# Design review: a minibinder against an ASCH domain protein

The target is an ASCH domain-containing protein from the TACK group of archaea, and the sequence may cover only one domain of it. The site is a mostly helical surface with an adjoining loop, where leucines and a valine lie among many lysines and arginines.

Target sequence: MAGRKPLNFSKEYKQKILSGEKRSTIRLRTSLKLGEIVEVNVGGEKIGTAQIVKVERKRLEQLTDNDARQDGFRNVKELLRALRKHYGKLPRNAEVYILGFKFKAKGRRRKKG

Starting binder, 66 residues: QEEEEEEEESPEARAKRRRYQRAFRRFLRRLDRVYRERGLRDGSAAAKRVMWELYDEFERANPGSQ

Folding the sequences together gives this model.
């Protein structure tokens, strides 16, 4: 195994990731570090890789509309809806990690692998 | 890990999650009503304080699957 960690997403985010609209993800825990290259899976399908370019810890109540937009949502209210759907109970003081990433789609050629 | 957990859900777990989603939508509708009633501008500091106060109430009333 090459030791590359996965970064998994719900299938509904595929187009947002491919288009660059979603360039961050918010997780409750992470072992990912700045500069790390991860496998990007959507709905169980590997669609490419991403380099982690931001790791920021915030309380849920500190999220901004700008954070939401980078995550692919119009504002914090829509972001909260998604976070609740995925994680269930989240008190306002829960710590979350904003993982910013630069996505690279897999090409058809397998030249470097 | 958002999608893989949904694909593995039992019907009962899905039903609980959907009840949460409905409860959260009700919270959002209540929030919009309060903004209108108090003349709060969405995104203002006062509006954000009200949002998080009502969020606390919603969270306490809906303890979740955990």
């Amino acid at each position: 195994m090459a030791g590359r960690k996965p970064l998994n997403f719900s299938k509904e985010y595929k187009q947002k990731i491919l288009s660059g609209e979603k360039r961050s993800t918010i997780r409750l825990r992470t072992s990912l570090k700045l500069g790390e290259i991860v496998e990007v899976n959507v709905g169980g399908e590997k669609i490419g890789t991403a380099q982690i370019v931001k790791v920021e810890r915030k309380r849920l109540e500190q999220l901004t509309d700008n954070d939401a937009r980078q995550d692919g949502f119009r504002n914090v209210k829509e972001l909260l809806r998604a976070l609740r759907k995925h994680y269930g109970k989240l008190p306002r003081n829960a710590e979350v990690y904003i993982l910013g990433f630069k996505f690279k789609a897999k090409g058809r050629r397998r030249k470097k692998g | 890990q958002e999608e893989e957990e949904e694909e593995e859900e039992s019907p009962e777990a899905r039903a609980k999650r959907r009840r949460y989603q409905r409860a959260f939508r009700r919270f959002l509708r209540r929030l919009d009503r309060v903004y209108r009633e108090r003349g709060l501008r969405d995104g203002s500091a006062a509006a954000k304080r009200v949002m998080w106060e009502l969020y606390d109430e919603f969270e306490r009333a809906n303890p979740g699957s955990q």

Every structure and binding outcome described here is a computational prediction, with nothing measured. Each design makes changes to the best binder so far, called the template, and is compared with it.

## 1. Binder positions 55, 58 and 59

The changes are tyrosine 55 to phenylalanine, phenylalanine 58 to isoleucine and glutamate 59 to aspartate. Tyr55 lies against target Leu60, Leu80, Arg84 and Leu90 through Arg92, hydrogen bonding to the Leu90 backbone. Along the same second helix, Phe58 rests on target Arg84, and Glu59 forms salt bridges with Arg84 and Lys89.

Incorporating these changes is predicted to reduce affinity sharply, so the template stays. No reliable binding arrangement emerges. Losing the tyrosine hydroxyl and shortening the acid could both break polar contacts, though their effects cannot be separated.

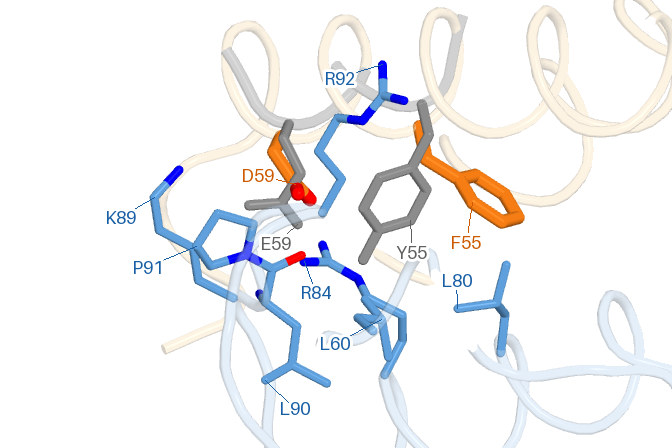
Tyrosine 55 to phenylalanine and glutamate 59 to aspartate, overlaid on the template's pose near target Arg84, Lys89 and Leu90, with old side chains gray, new ones orange and target residues blue. Throughout, dashed lines are the polar contacts of just the one model drawn; the discussion ignores those that don't recur across predictions.

## 2. Binder positions 24, 32 and 53

Phenylalanine 24, aspartate 32 and glutamate 53 all change to tryptophan. In the first helix, Phe24 packs against target Leu80, Arg81 and Arg84, and Asp32 pairs with Lys77. Glu53 grazes target Arg92.

What this variant does to predicted binding is reduce it greatly, and it is set aside. Its placement on the target is uncertain. Tryptophan may be too bulky at 24, and the design also removes acids facing a basic surface.

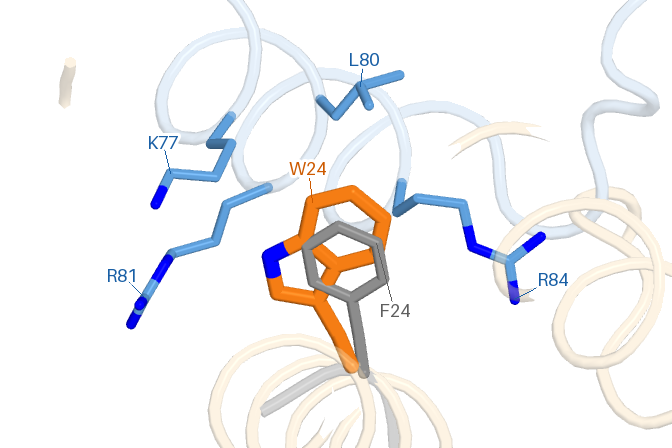
Phenylalanine 24 to tryptophan, overlaid on the template's pose beside target Leu80, Arg81 and Arg84.

## 3. Binder positions 5, 32 and 63

This design changes glutamate 5 to methionine, aspartate 32 to glutamine and proline 63 to isoleucine. Asp32 has its salt bridge to target Lys77. In the terminal loops, Glu5 has no lasting contact and Pro63 brushes target Lys89.

The changes appear to have essentially no effect on modelled binding and are not kept. Met5 and Gln32 make no consistent contact, and Ile63 still brushes Lys89. The binder shifts, and its Glu59 loses its bonds to Lys89. The Asp32 salt bridge thus seems dispensable in this setting.

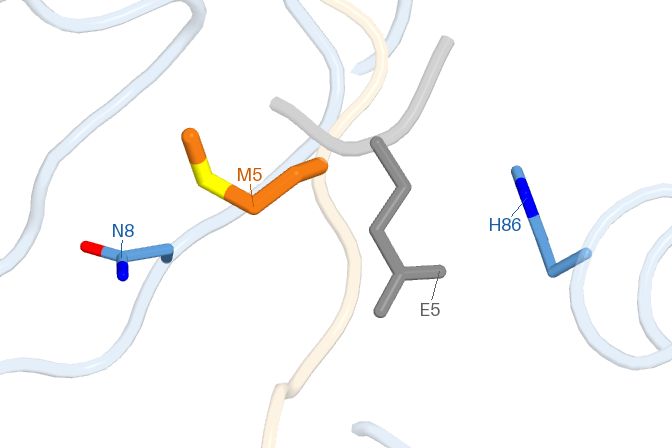
Glutamate 5 to methionine, with target Asn8 and His86.

## 4. Binder position 20

The single change is tyrosine 20 to threonine, in the first helix, where the tyrosine only skims target Arg84.

The variant shows improved binding in the prediction and becomes the template. Thr20 also just skims Arg84. Elsewhere, binder Arg25 comes close to the like-charged target Arg81, and binder Glu59 loses its salt bridge to Lys89. These contacts do not explain the gain.

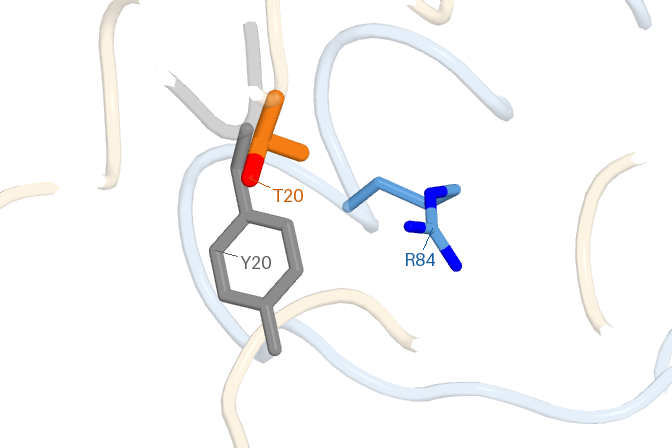
Tyrosine 20 to threonine, beside target Arg84.

## 5. Binder positions 21, 24 and 52

The changes are glutamine 21 to glutamate, phenylalanine 24 to tryptophan and tryptophan 52 to leucine. Gln21 lightly touches target Lys85, and Phe24 sits on Leu80, Arg81 and Arg84. From the second helix, Trp52 covers target Leu60, Glu61, Leu80 and Arg92, with a backbone hydrogen bond involving Arg92.

Relative to the template, this design is expected to bind far worse, and it is dropped. It has no dependable pose. Leucine probably cannot fill the space of Trp52, although the larger ring at 24 is again a suspect.

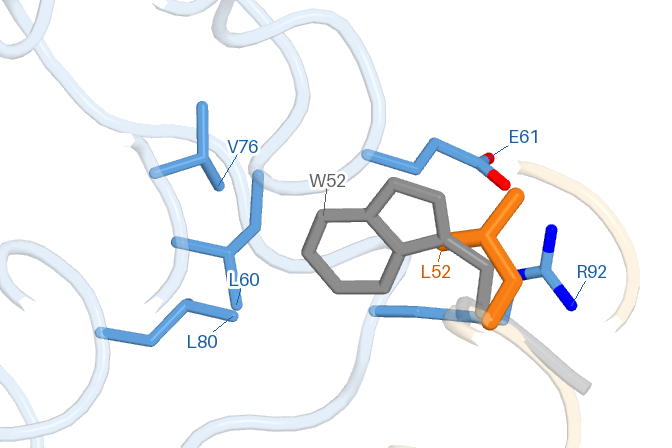
Tryptophan 52 to leucine, overlaid on the template's pose among target Leu60, Glu61, Leu80 and Arg92.

## 6. Binder positions 2, 51 and 64

This design changes glutamate 2 to tyrosine, methionine 51 to glutamate and glycine 64 to tyrosine. Met51, in the second helix, packs against target Lys77. From the loops, Glu2 grazes target Asn8, Arg27 and His86, and Gly64 grazes Lys89.

Incorporating them is predicted to lower affinity greatly, so the template stands. The complex cannot be modelled with confidence. A glutamate near a lysine looks attractive, but Met51 may contribute nonpolar packing that a partly buried charge would spoil.

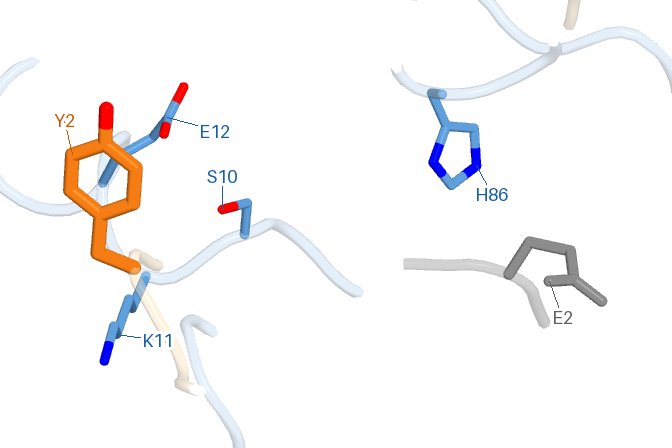
Glutamate 2 to tyrosine, overlaid on the template's pose near target Ser10, Lys11, Glu12 and His86.

## 7. Binder position 25

The change is arginine 25 to glutamate. This first-helix arginine lies near target Arg81, positive charge against positive charge.

What the variant does to computed binding is essentially nothing, and it is not adopted. Glu25 does form a salt bridge with Arg81. Water may screen this pair, leaving little to gain from the reversal alone.

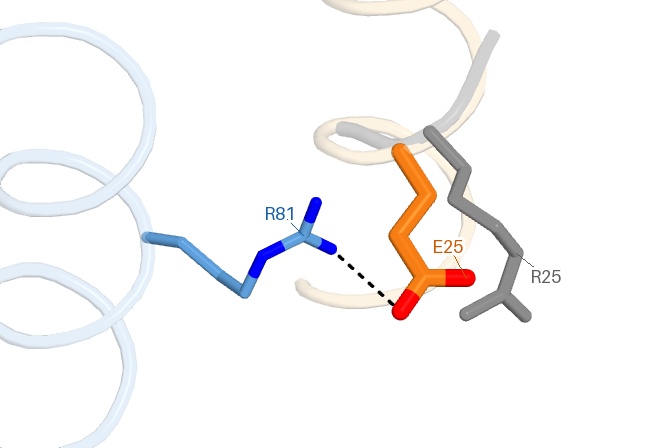
Arginine 25 to glutamate, beside target Arg81.

## 8. Binder positions 24, 25 and 48

The changes are phenylalanine 24 to lysine, arginine 25 to isoleucine and lysine 48 to aspartate. Phe24 lies on target Leu80, Arg81 and Arg84, Arg25 is near Arg81, and Lys48, in the second helix, brushes target Asp65.

The changes appear to impair modelled binding severely and are discarded. No convincing pose is found. Lys24 would replace a nonpolar ring with a positive charge between arginines, while Asp48 could repel Asp65.

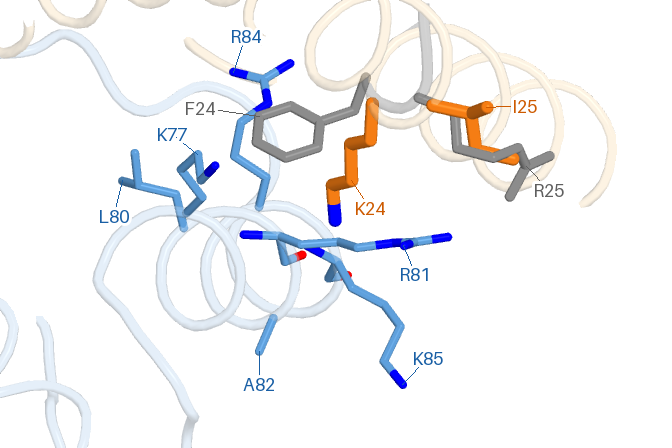
Phenylalanine 24 to lysine and arginine 25 to isoleucine, overlaid on the template's pose near target Leu80, Arg81 and Arg84.

## 9. Binder positions 2, 3 and 5

In the N-terminal loop, the changes are glutamate 2 to alanine, glutamate 3 to tyrosine and glutamate 5 to aspartate. Glu2 skims target Asn8, Arg27 and His86, Glu3 skims Asn8, Phe9, Ser10 and Gly43, and Glu5 has no regular partner.

The variant shows about the same predicted binding, and the template stays. Ala2 and Tyr3 hold no contact, while Asp5 grazes target Lys11. This tail is probably too loosely attached to contribute much.

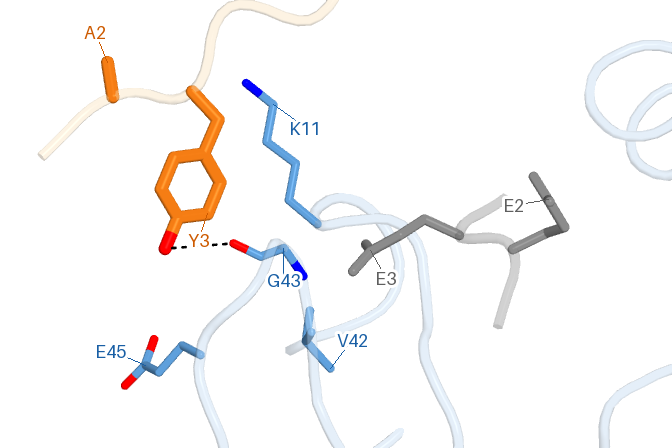
Glutamate 3 to tyrosine and glutamate 2 to alanine, with the template overlaid on the new pose near target Lys11, Val42, Gly43 and Glu45.

## 10. Binder positions 24, 51 and 55

This design changes phenylalanine 24 to tyrosine, methionine 51 to glutamate and tyrosine 55 to leucine. Phe24 and Tyr55 both pack against target Leu80 and Arg84, with Tyr55 also bonding to the Leu90 backbone. Met51 rests on target Lys77.

Relative to the template, it is predicted to bind much worse and is not kept. Its docking is unresolved. Added polarity at 24 and 51, or the loss of the ring and hydroxyl at 55, could each disrupt the central packing.

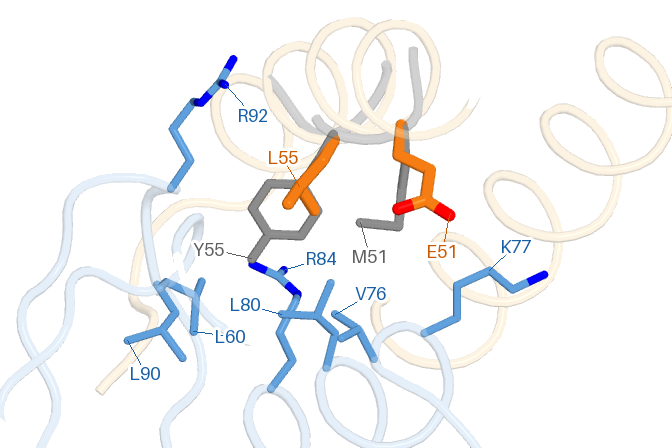
Tyrosine 55 to leucine and methionine 51 to glutamate, overlaid on the template's pose near target Lys77, Leu80, Arg84 and Leu90.

## 11. Binder positions 24, 58 and 59

The changes are phenylalanine 24 to serine, phenylalanine 58 to leucine and glutamate 59 to arginine. All surround target Arg84, the rings packing against it and the acid forming a salt bridge.

Incorporating them is expected to reduce affinity steeply, leaving the template in place. No trustworthy pose results. The design strips aromatic cover from Arg84 and puts a like charge beside it, and either could account for the loss.

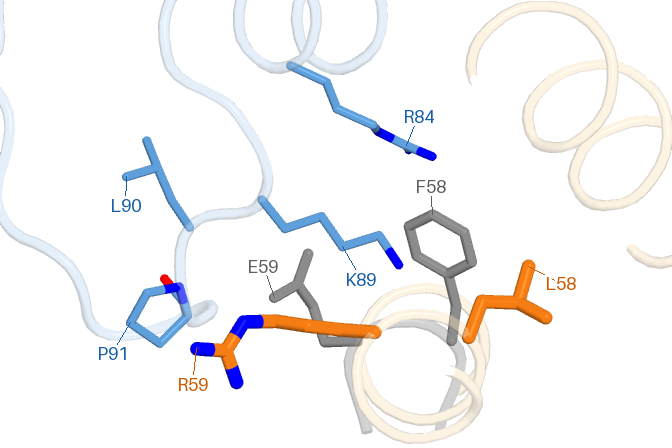
Glutamate 59 to arginine and phenylalanine 58 to leucine, with target Arg84, Lys89, Leu90 and Pro91.

## 12. Binder positions 25, 42 and 48

This design changes arginine 25 to glutamate, aspartate 42 to serine and lysine 48 to methionine. Arg25 faces target Arg81, Asp42 in the loop between the helices pairs with target Lys77, and Lys48 brushes Asp65.

What this variant does to predicted binding is improve it, and it becomes the template. Glu25 pairs with Arg81, Ser42 only grazes target Asp65 and Asn75, and Met48 packs against target Val76. Binder Met51 also reaches Val76 and Glu59 regains its bridge to Lys89, while Tyr55 leaves Leu60.

Since Glu25 alone made little difference, the nonpolar cover over Val76 is a plausible source of the gain, but Met48 is never tested separately.

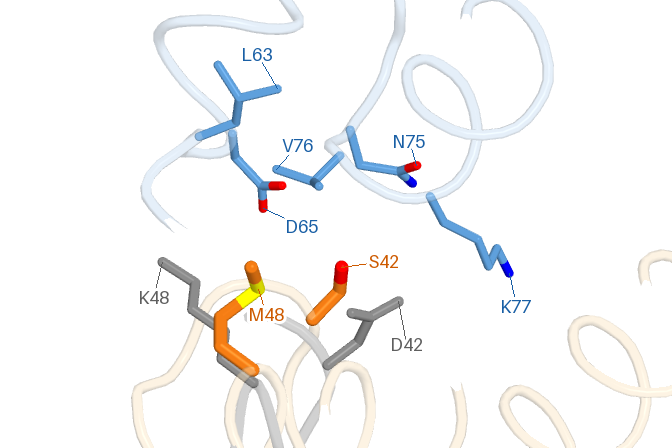
Aspartate 42 to serine and lysine 48 to methionine, near target Asp65, Asn75, Val76 and Lys77.

## 13. Binder positions 28, 52 and 53

The changes are leucine 28 to phenylalanine, tryptophan 52 to isoleucine and glutamate 53 to lysine. Leu28, in the first helix, lies against target Lys77 and Arg81. Trp52 spans target Leu60, Glu61, Leu80 and Arg92, and Glu53 skims Arg92.

The changes appear to impair computed binding greatly and are dropped. The binder finds no secure placement. As with leucine, a smaller residue at 52 may leave a gap, though crowding at 28 or repulsion at 53 could contribute.

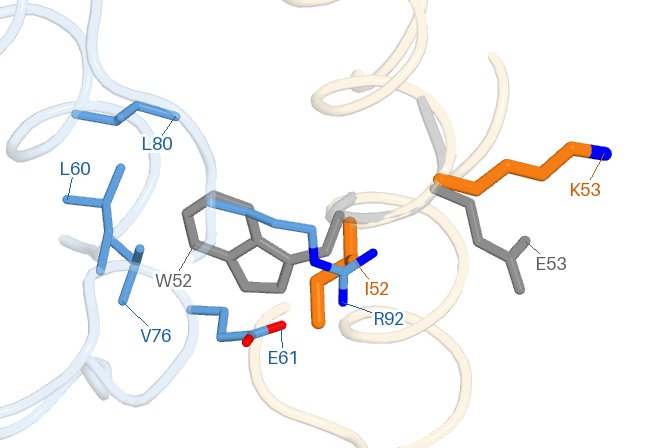
Tryptophan 52 to isoleucine and glutamate 53 to lysine, overlaid on the template's pose near target Leu60, Leu80 and Arg92.

## 14. Binder positions 31, 55 and 59

This design changes leucine 31 to tyrosine, tyrosine 55 to alanine and glutamate 59 to arginine. Leu31, in the first helix, rests on target Lys77. Tyr55 packs between target Leu80 and the loop, hydrogen bonding to Arg84 and the Leu90 backbone. Glu59 bridges Arg84 and Lys89.

The variant shows greatly reduced binding in the model, so the template holds. Its pose is undetermined. Alanine would forfeit the tyrosine's packing and hydrogen bonds, and Arg59 would face positive charges.

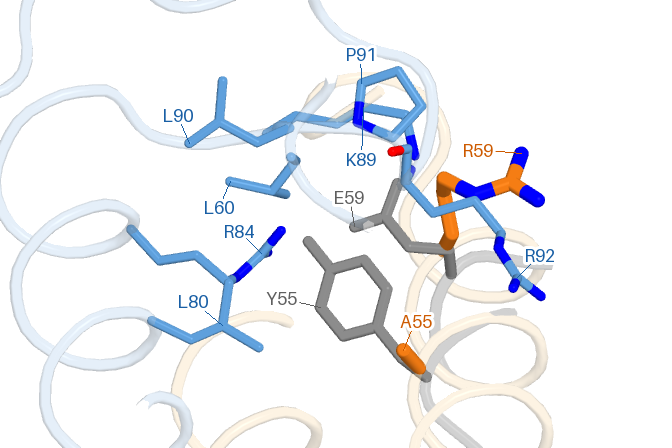
Tyrosine 55 to alanine and glutamate 59 to arginine, overlaid on the template's pose near target Leu80, Arg84, Lys89 and Leu90.

## 15. Binder positions 27, 42 and 59

The changes are phenylalanine 27 to proline, serine 42 to methionine and glutamate 59 to arginine. Phe27 just reaches target Leu80, Ser42 grazes Asp65 and Asn75, and Glu59 pairs with Arg84 and Lys89.

Relative to the template, this design is predicted to bind far worse and is set aside. No well-defined complex emerges. Proline may break the first helix, and charge reversal at 59 is again a likely liability.

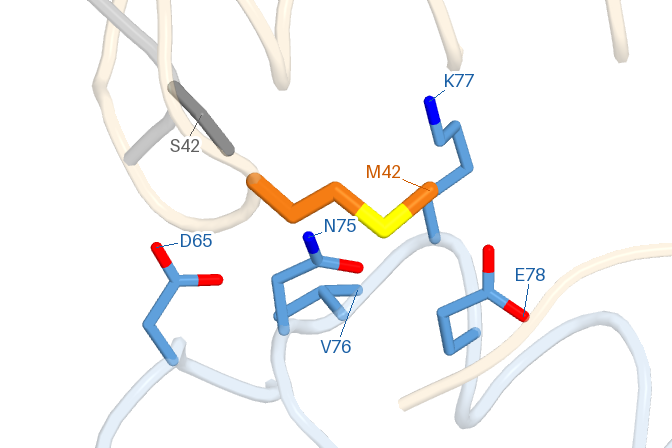
Serine 42 to methionine, overlaid on the template's pose near target Asp65, Asn75 and Lys77.

## 16. Binder positions 20, 21 and 66

This design changes threonine 20 to tyrosine, glutamine 21 to arginine and glutamine 66 to valine. Thr20 skims target Arg84, Gln21 has no stable partner, and the C-terminal Gln66 brushes target Gly88 and Lys89.

Incorporating these changes is predicted to reduce affinity, and they are not kept. Tyr20 still skims Arg84, while Arg21 and Val66 make no lasting contact. Binder Glu2 gains packing against target Tyr13, and binder Leu28 loses Arg81. The result fits the earlier preference for threonine at 20 without isolating it.

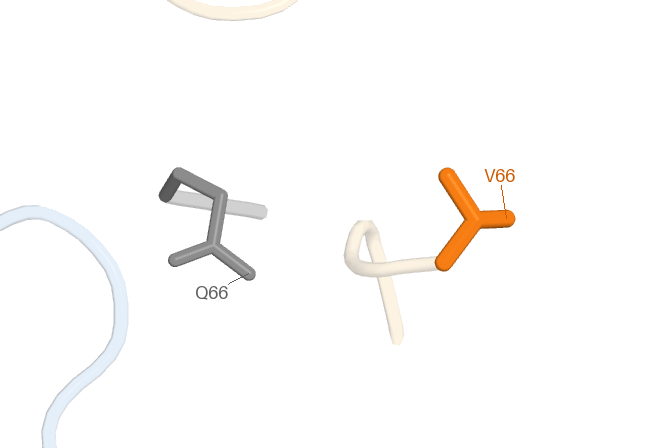
Glutamine 66 to valine, with the template overlaid on the new pose and no target residue near enough to draw.

## 17. Binder positions 3, 12 and 35

The changes are glutamate 3 to proline, glutamate 12 to alanine and tyrosine 35 to tryptophan. Glu3 packs against target Tyr87, while Glu12 and Tyr35, in the first helix, have no regular target contact.

What this variant does to predicted binding is improve it, and it becomes the template. None of the new residues consistently touches the target, and binder Leu28 and Leu31 lose packing against Arg81 and Lys77, respectively. The contacts leave the gain unexplained, though an effect on the binder's own fold is possible.

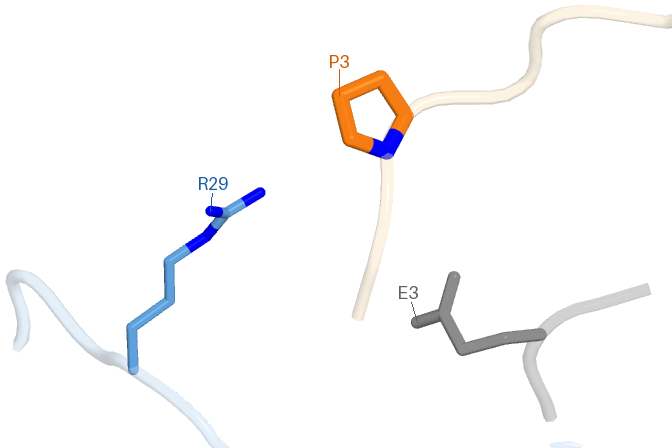
Glutamate 3 to proline, with the template overlaid on the new pose near target Arg29.

## The resulting binder

Design 17 is the best overall, with a confidently modelled interface and far better predicted binding than the start. It carries Pro3, Ala12, Thr20, Glu25, Trp35, Ser42 and Met48.

Final sequence: QEPEEEEEESPAARAKRRRTQRAFERFLRRLDRVWRERGLRSGSAAAMRVMWELYDEFERANPGSQ

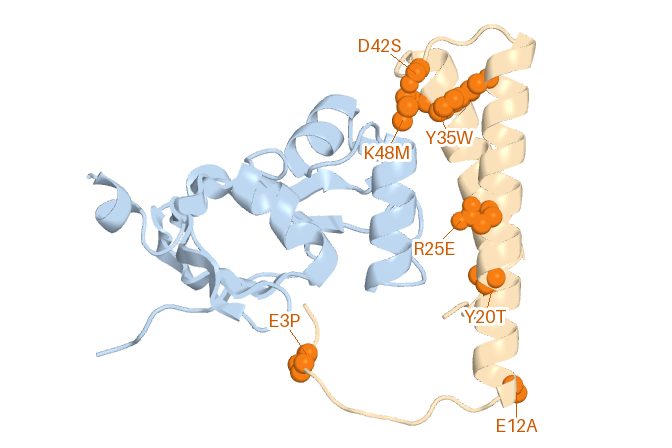
The final complex, with the target pale blue, the binder pale orange and side chains that differ from the start as orange spheres.

## What this target wants

The predictions favor an aromatic cluster around target Leu80 and the long side chains of Arg81, Arg84 and Arg92. Binder Phe24, Trp52 and Tyr55 supply it, with Phe58 flanking Arg84 and Tyr55 adding hydrogen bonds to Arg84 and the Leu90 backbone. Beside it, they favor nonpolar side chains, with Met48 and Met51 over target Val76 and Leu28 against Lys77.

Acids suit the basic rim, especially binder Glu59 between target Arg84 and Lys89. Other salt bridges seem to matter less: gaining one at 25 or losing one at 32 leaves predicted binding similar, and the one at 42 is lost in an improved design. At 20, threonine is favored over tyrosine.

The predictions argue against replacing the rings at 24, 52 and 55, placing an acid at 51, or shortening or reversing the acid at 59. Every severe predicted loss includes at least one such change, but always alongside others, so the individual costs remain inferences.